# An antibody Fv against a Xenopus GIY-YIG domain

The target is a GIY-YIG domain-containing protein from the frog Xenopus laevis, possibly represented here by a single domain. Its site combines strands, an adjoining loop and a helical face. The binder is an antibody Fv with a heavy chain (HC) and a light chain (LC).

Target sequence: MLKCPCGLIYVGQTIRNVKTRIKEHKNDIRNFKPGAYTDTAVARHFNTAKHTHGQLKWAVLEIVQPLNRGGNFKQKMLQREANWILKLNALAPKGLNEAWSVKCFL

Starting Fv: VH: QVQLQESGPGLVKPSQTLSLTCTVSAYDDTIVNFWNWIRQHPGKGLEWIGYILDDILDSYNPSLKSRVTISRDTSKNQFSLKLSSVTAADTAVYYCARGLGTYGFDSWGQGTTLTVSS VL: DIQMTQSPSSLSASVGDRVTITCRASQNVGGDLAWYQQKPGKVPKPLIYSDGRLASGVPSRFSGSGSGTDFTLTISSLQPEDVATYFCHQYFTLSWTFGAGTKLELK

This is the structural model for those sequences.
């Protein structure tokens, strides 16, 4: 989860080191150019709102447990992410997550 | 591991503001914590009062929302409950508890009895 | 706001009996439901977490099942120390909710 100074929330997931993912977000903010690879929802908002990358707050919402009996762990992670996006009101315009279908996960 | 301990006055007069503090130790700050207050009236069930989710948001029982504030002081490893305009109906045992997003409450304090009496 | 309906409100059973307590949510709560045990004069203690996962130190005679709206706590063979009030709890939404409790007594 990422949070800007104006209180908007972005929810994402990673199977990589979370600190590495946070550094990537900070880099996108610092090197933001419209239409470039760094033009992400988070980086665009920080630049439009005149927030600096040092003002980015972050936290881990959940460490998703693997399924003991097997099954689709990727689908479980997407479902948990969708639930957090809705719970935290992270969809645009009230948050930073871009619109996409969450119906198949609810 | 995580340990919680309630502290407060034990007795409060009607119309006053109840103030309780929970002191927290041995918690891991790598994941968000739900810092909860729960109460139990004499001979009754458990009533969730609300939580503060670290520095992200707070959430309150709709029936209490107009009278309740939960706040956190990270420098003292404490979080607090303020309940305004108390009446005899607020007499209960008050618990603090830690929750996590993967499961509900994993740790509870011992509880503190609050009596509202003239 | 999600309402949790717990049944029965009380029950008596004998040592060795299979005990079943149910909890019904007014809306789908996925697997985000927990069970707590409160012995007389004691603090509540976690029993079952999401997806039926036992809390640390809970005997294997306790099990949880269900998802969505209907959930069941089962004690396979009742022991004298299981006399308590049992609560279900949903933490799926921002506003958390307890069931009213089930008081379990020995015959």
């Amino acid at each position: 989860m990422l949070k800007c100074p104006c209180g908007l929330i972005y929810v994402g997931q990673t199977i990589r080191n979370v600190k590495t993912r946070i550094k990537e977000h900070k880099n996108d903010i610092r090197n933001f150019k419209p239409g470039a690879y760094t033009d992400t929802a988070v980086a665009r908002h920080f630049n439009t709102a005149k927030h600096t990358h040092g003002q980015l707050k972050w936290a881990v919402l959940e460490i998703v447990q693997p399924l003991n009996r097997g099954g689709n762990f990727k689908q479980k992670m997407l479902q948990r992410e969708a639930n957090w996006i809705l719970k935290l009101n992270a969809l645009a315009p009230k948050g930073l997550n871009e619109a996409w279908s969450v119906k198949c996960f609810l | 591991q995580v340990q919680l301990q309630e502290s407060g006055p034990g007795l409060v007069k009607p119309s006053q503001t109840l103030s309780l503090t929970c002191t927290v130790s041995a918690y891991d700050d790598t994941i968000v914590n739900f810092w909860n207050w729960i109460r139990q009236h004499p001979g009754k069930g458990l009533e969730w009062i609300g939580y503060i989710l670290d520095d992200i948001l707070d959430s309150y029982n709709p029936s209490l929302k107009s009278r309740v504030t939960i706040s956190r002081d990270t420098s003292k490893n404490q979080f607090s409950l303020k309940l305004s305009s108390v009446t005899a109906a607020d007499t209960a045992v008050y618990y603090c508890a830690r929750g996590l997003g993967t499961y509900g409450f994993d740790s509870w304090g011992q509880g503190t009895t609050l009596t509202v009496s003239s | 706001d999600i309402q949790m309906t717990q049944s029965p409100s009380s029950l008596s059973a004998s040592v060795g009996d299979r005990v079943t307590i149910t909890c019904r949510a007014s809306q789908n709560v996925g697997g985000d439901l927990a069970w707590y045990q409160q012995k007389p004069g004691k603090v509540p203690k976690p029993l079952i977490y999401s997806d039926g996962r036992l809390a640390s130190g809970v005997p294997s005679r306790f099990s949880g099942s269900g998802s969505g709206t209907d959930f069941t706590l089962t004690i396979s063979s009742l022991q004298p120390e299981d006399v308590a009030t049992y609560f279900c709890h949903q933490y799926f939404t921002l506003s958390w909710t307890f069931g009213a409790g089930t008081k379990l007594e020995l015959k």

All structures and outcomes here come from computation, not experiment. Numbering runs sequentially along each chain, and residues without an HC or LC label belong to the target.

At the outset, HC Ile31 and HC Val32 lie against the strand at Val60, HC Ile56 rests on Met1, and HC Asp55 pairs with Lys57. On the helix, HC Phe34 meets Trp84, LC Asp32 pairs with Arg80, and LC Phe92 and LC Leu94 contact Lys87. Each design is compared with the baseline, the best design so far, initially this Fv.

## Between strand and helix

The first design has tryptophan in place of HC Leu57 and serine in place of HC Thr102. Its predicted interface is worse than the baseline's. The leucine only grazes Leu88, and the larger indole finds no stable contact. Serine still lies against Glu62, but HC Val32 loses its packing on Val60, so the added bulk appears to buy nothing.

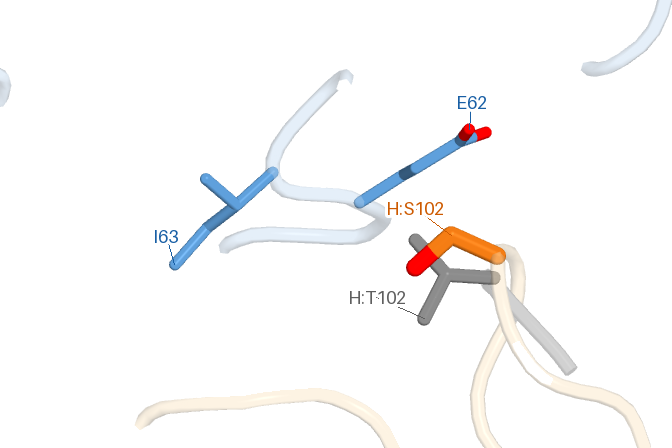
Serine in place of HC Thr102 near Glu62 and Ile63, with the old side chain gray, the new one orange and target residues blue. In every panel, a dashed line is a polar contact in that particular model; the text goes by what most predictions agree on, which may be fewer bonds.

With arginine in place of LC Asp51 and phenylalanine in place of LC Leu94, the Fv is expected to bind far less tightly. No reliable pose emerges. The aspartate sits at the edge of contact with Lys76, which could repel an arginine, and a rigid ring may fit Lys87 less well than leucine does. Either could be responsible.

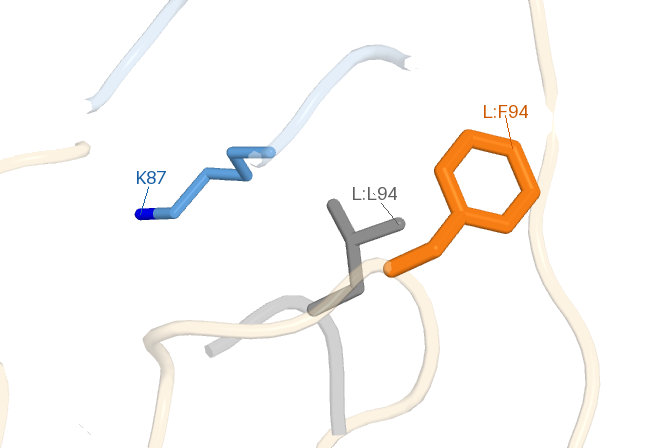
Phenylalanine in place of LC Leu94, beside Lys87.

Next come glutamine in place of HC Asp55, tyrosine in place of HC Gly101 and isoleucine in place of HC Thr102. The modelled interaction loses strength. Tyrosine packs against Glu62 and Trp84 and hydrogen-bonds to Arg80 and Lys87, while isoleucine moves from Glu62 to Gln65. However, neutral glutamine gives up the Lys57 salt bridge, and HC Phe34 leaves Trp84. The new contacts apparently do not repay these losses.

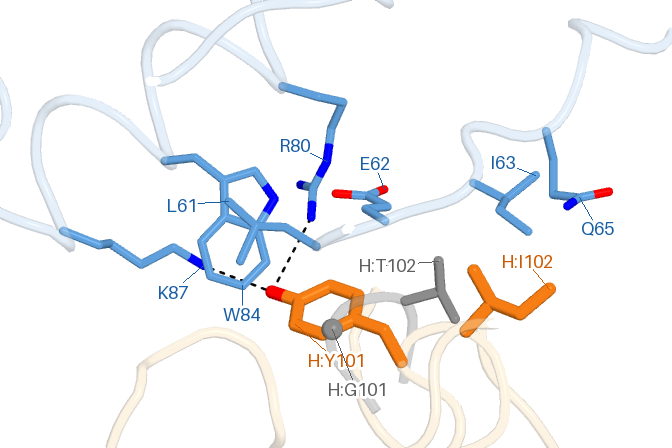
Tyrosine in place of HC Gly101 and isoleucine in place of HC Thr102, among Glu62, Gln65, Arg80, Trp84 and Lys87.

Alanine in place of both HC Val32 and HC Gly101 gives a better predicted interface, and this design becomes the baseline. HC Ala32 sheds the valine's packing on Val60 and Leu61 but keeps the backbone-to-backbone hydrogen bond with Val60. HC Ala101 settles against Glu62 and Trp84, which glycine only brushes, although HC Phe34 loosens from Trp84. A methyl group may be enough to fill this gap, but the two substitutions cannot be judged separately.

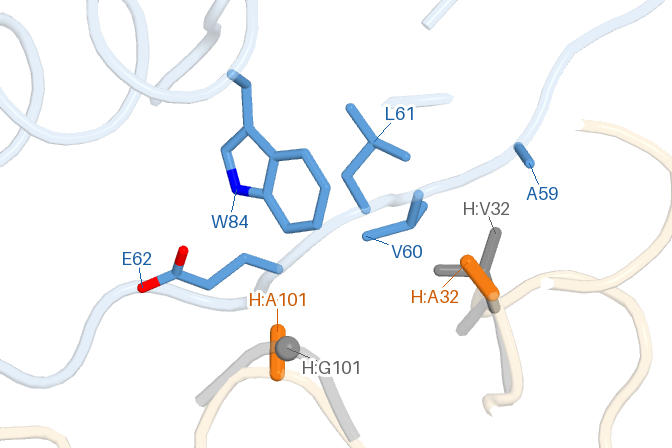
Alanine in place of HC Val32 and HC Gly101, with Val60, Leu61, Glu62 and Trp84.

A design with valine in place of HC Ile31, phenylalanine in place of HC Leu57 and glutamine in place of LC Asp32 is predicted to bind far more weakly. It has no dependable pose. In the baseline, HC Ile31 just reaches Val60, HC Leu57 lies against Leu88, and LC Asp32 pairs with Arg80. Removing that charge pair is one plausible cause, and forcing a ring against Leu88 is another.

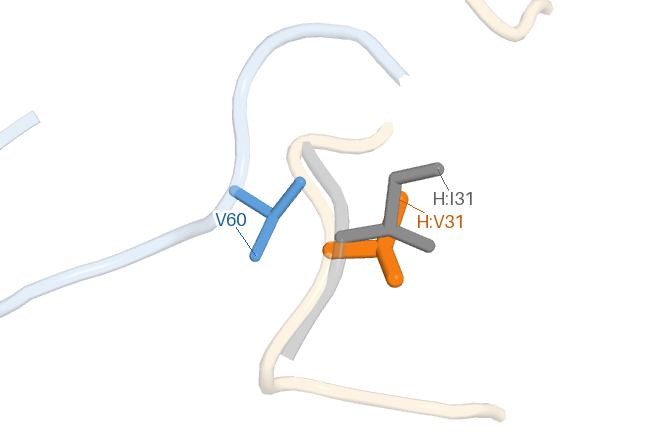
Valine in place of HC Ile31, beside Val60.

With valine in place of HC Ala32 and glycine in place of HC Ile56, the computed interaction loses a great deal of strength. The Fv cannot be placed with confidence. Since HC Val32 bonds to Val60 in the starting design, suspicion falls mainly on the glycine, which has no side chain to cover Met1.

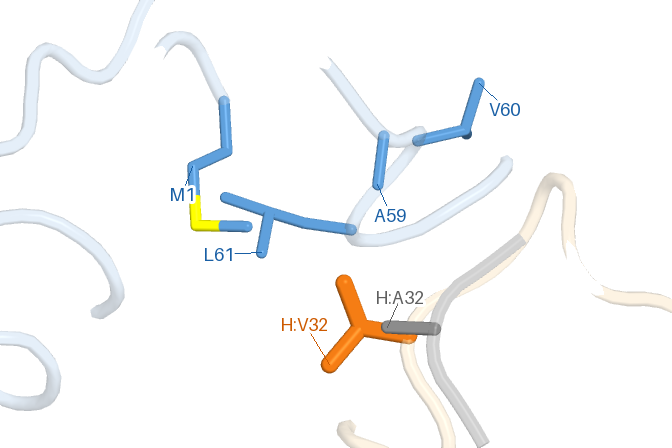
Valine in place of HC Ala32, with Met1, Ala59, Val60 and Leu61.

## The helical face around Lys87

Glycine in place of HC Ala101, aspartate in place of HC Thr102 and asparagine in place of LC Phe92 give a predicted interface about equal to the baseline's. The pose shifts. Glycine trades packing on Glu62 and Trp84 for a backbone hydrogen bond to Lys87, while LC position 92 loses its own. LC Asp32 switches from Arg80 to Lys87, and HC Phe34 regains Trp84. These exchanges may offset the like charge that aspartate brings close to Glu62. The baseline stands.

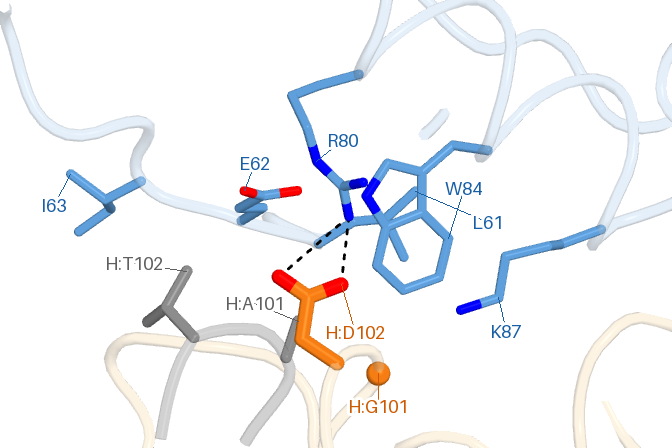
Glycine in place of HC Ala101 and aspartate in place of HC Thr102, near Glu62, Arg80, Trp84 and Lys87.

The variant with glycine in place of HC Ala101 and aspartate in place of LC Phe92 is expected to bind about as well as the baseline, which is retained. The pose again shifts, with the glycine backbone and LC Asp32 engaging Lys87. The new aspartate hardly reaches that lysine, despite its opposite charge. The helix seems to allow two arrangements of similar merit.

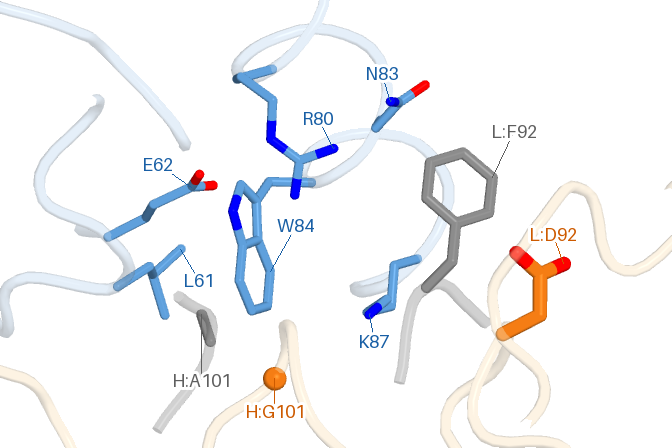
Glycine in place of HC Ala101 and aspartate in place of LC Phe92, with Glu62, Asn83, Trp84 and Lys87.

With leucine in place of LC Phe92 and threonine in place of LC Leu94, the modelled interaction weakens. The new leucine rests on Asn83, and the backbone bond to Lys87 passes to LC Tyr91. Threonine only skims residues Leu86 to Asn89. Shorter and more polar than leucine, it probably covers the hydrocarbon stem of Lys87 less well.

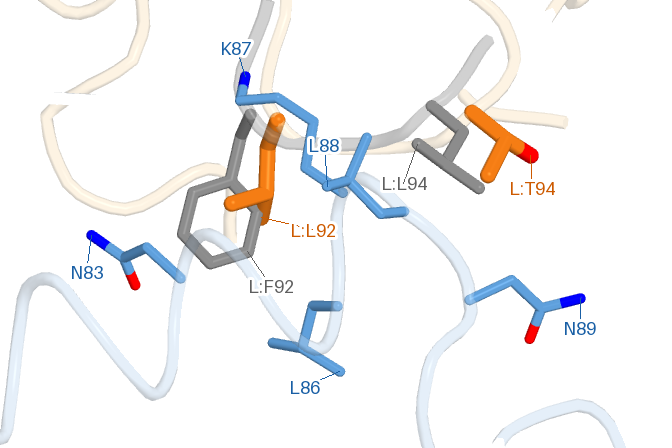
Leucine in place of LC Phe92 and threonine in place of LC Leu94, along Asn83, Lys87 and Leu88.

## The Met1 patch and its surroundings

Threonine in place of HC Ile56 and asparagine in place of LC Asp51 make the predicted interface far worse. No credible pose remains. Threonine offers Met1 less nonpolar surface, while asparagine cannot keep the salt bridge that LC Asp51 makes with Lys76 in this baseline. Both losses may matter.

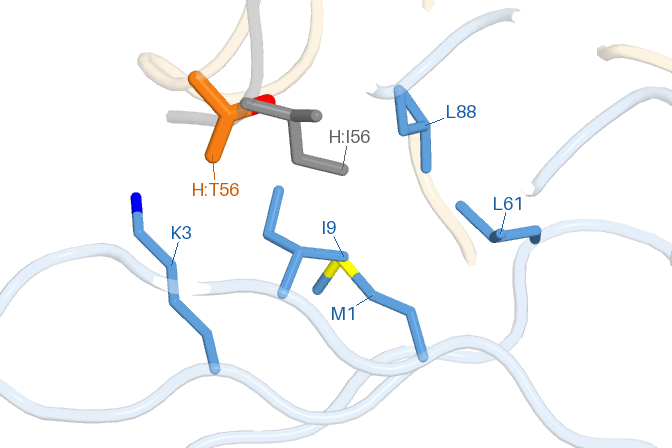
Threonine in place of HC Ile56, laid onto the baseline pose near Met1, Lys3, Ile9 and Leu61.

A design with tryptophan in place of HC Phe34 and isoleucine in place of HC Leu57 is predicted to bind about as tightly as the baseline, and is not adopted. The larger ring packs on Trp84, isoleucine moves from Leu88 to Met1, and LC Asp32 exchanges Arg80 for Lys87. The contacts seem to be redistributed without net gain.

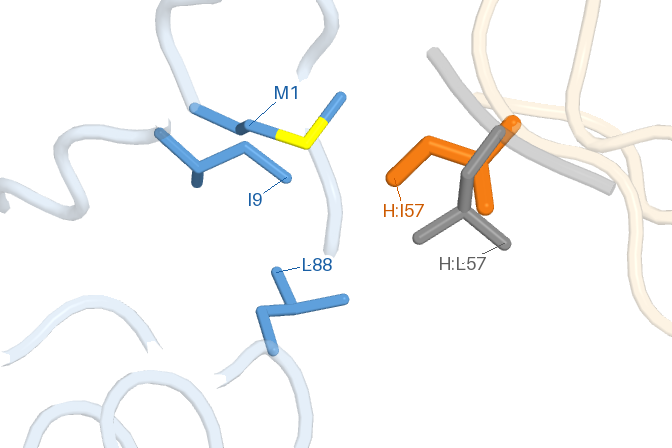
Isoleucine in place of HC Leu57, with Met1, Ile9 and Leu88.

With leucine in place of HC Ile56, lysine in place of LC Phe92 and serine in place of LC Trp96, the computed interaction gains strength. All three are carried forward. Leucine, branching farther from the backbone, reaches Lys3 and Lys57 as well as Met1, and makes a backbone hydrogen bond to Lys3. Its neighbor HC Asp55 recovers the Lys57 salt bridge. The new lysine keeps the backbone bond to Lys87 and adds a hydrogen bond to Asn83. LC position 96 has no lasting target contact with either side chain, so its contribution is unclear.

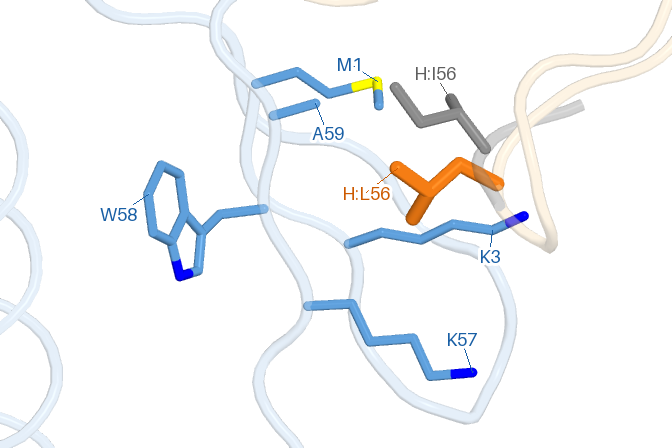
Leucine in place of HC Ile56, among Met1, Lys3 and Lys57.

Tyrosine in place of HC Leu57 and serine in place of HC Ala101 yield a far worse predicted interface. Tyrosine keeps Leu88 but exchanges Met1 for Ile9, and HC Asp55 loses Lys57 altogether. Serine retains alanine's contacts with Glu62 and Trp84. The ring may displace its loop, or the hydroxyl of serine may be costly to bury.

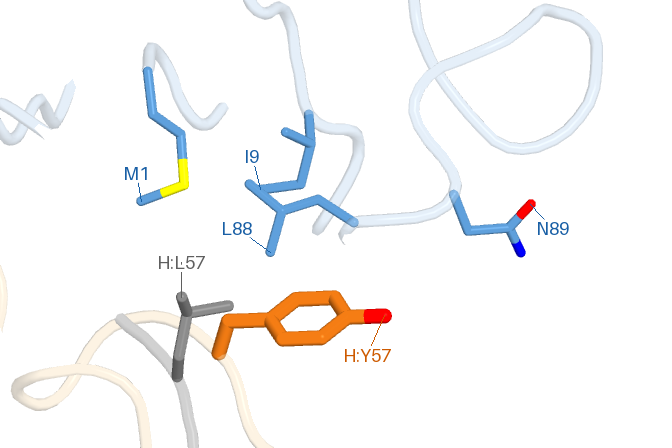
Tyrosine in place of HC Leu57, with Met1, Ile9, Leu88 and Asn89.

The design with glycine in place of HC Leu56, isoleucine in place of LC Val29 and asparagine in place of LC Lys92 is expected to bind much less tightly. Glycine abandons Met1, Lys3 and Lys57, asparagine drops the Asn83 bond, and LC position 29 stays off the target. The pose shifts, bringing HC Thr30 to Val60 and drawing HC Ile31 away from Glu62 and Ile63. This again suggests that a side chain at HC position 56 anchors the Fv.

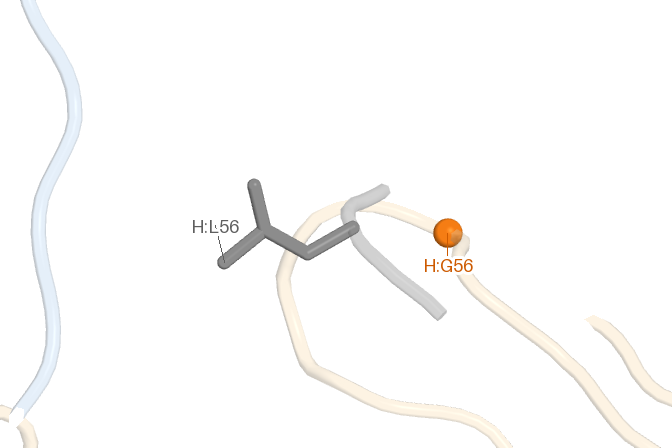
Glycine in place of HC Leu56, with no target residue close enough to be drawn.

## Around Glu62 and Arg80

With phenylalanine in place of HC Ala101, glutamate in place of LC Asp32 and leucine in place of LC Arg53, the modelled interaction loses strength. The ring keeps Trp84 but exchanges Glu62 for Arg80. Glutamate preserves the Arg80 salt bridge, and leucine gives up only a faint touch on Gln65. Farther away, HC Asp55 loses Lys57 and HC Ile31 loses Ile63, perhaps because the added bulk nudges the heavy chain.

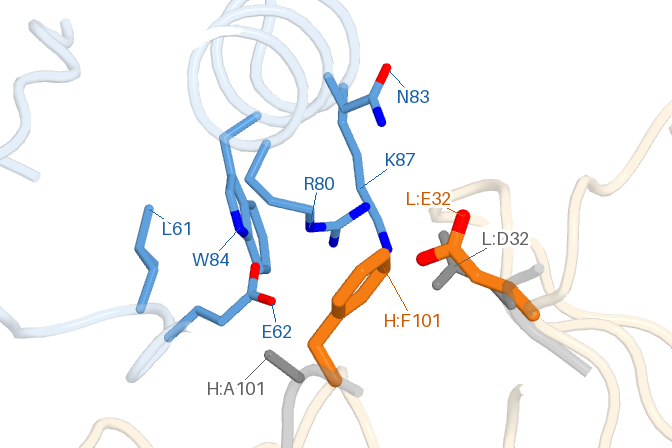
Phenylalanine in place of HC Ala101 and glutamate in place of LC Asp32, near Glu62, Arg80 and Trp84.

Proline in place of HC Thr102 and serine in place of LC Arg53 give a better predicted interface, and both are kept. Proline lies against Glu62 as threonine does, and serine loses the marginal contact with Gln65. The contacts do not explain the gain, though proline may stiffen its loop in a suitable shape.

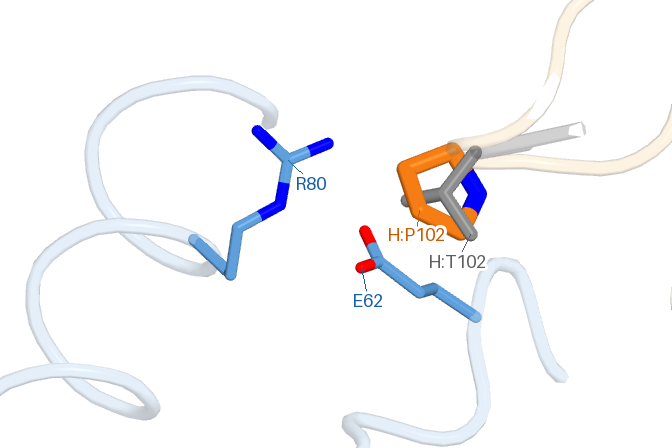
Proline in place of HC Thr102, with Glu62 and Arg80.

## The whole interface

This last design is the best overall, with a confidently modelled interface and predicted binding far better than the start's. It carries HC Ala32, HC Leu56, HC Ala101, HC Pro102, LC Ser53, LC Lys92 and LC Ser96.

Final Fv: VH: QVQLQESGPGLVKPSQTLSLTCTVSAYDDTIANFWNWIRQHPGKGLEWIGYILDDLLDSYNPSLKSRVTISRDTSKNQFSLKLSSVTAADTAVYYCARGLAPYGFDSWGQGTTLTVSS VL: DIQMTQSPSSLSASVGDRVTITCRASQNVGGDLAWYQQKPGKVPKPLIYSDGSLASGVPSRFSGSGSGTDFTLTISSLQPEDVATYFCHQYKTLSSTFGAGTKLELK

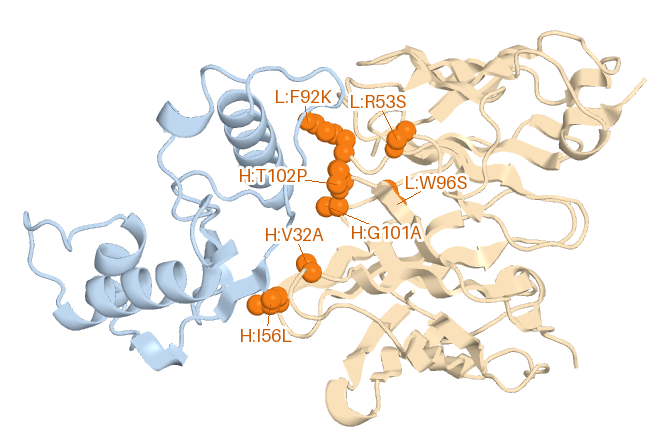
The final complex, with the target pale blue, the binder pale orange and side chains that differ from the start as orange spheres.

The predictions favor aliphatic cover for the Met1 patch: HC Leu56 across Met1, Lys3 and Lys57, and HC Leu57 between Met1 and Leu88. At Val60 they favor a backbone hydrogen bond, for which HC Ala32 suffices, with HC Ile31 packing alongside. Compact HC Ala101 and HC Pro102 suit Glu62, while HC Ala101 and the ring of HC Phe34 share Trp84.

Acidic side chains at HC Asp55 and LC Asp32 answer Lys57 and Arg80. Lys87 takes packing from LC Leu94 and a backbone hydrogen bond, finally supplied by LC Tyr91. LC position 92 accepts varied side chains.

The predictions disfavor designs with glycine or threonine at HC position 56, aromatic rings at HC positions 57 or 101, replacements for LC Leu94, or loss of charge at HC Asp55, LC Asp32 or LC Asp51. Because every substitution is tested alongside others, these preferences remain inferences.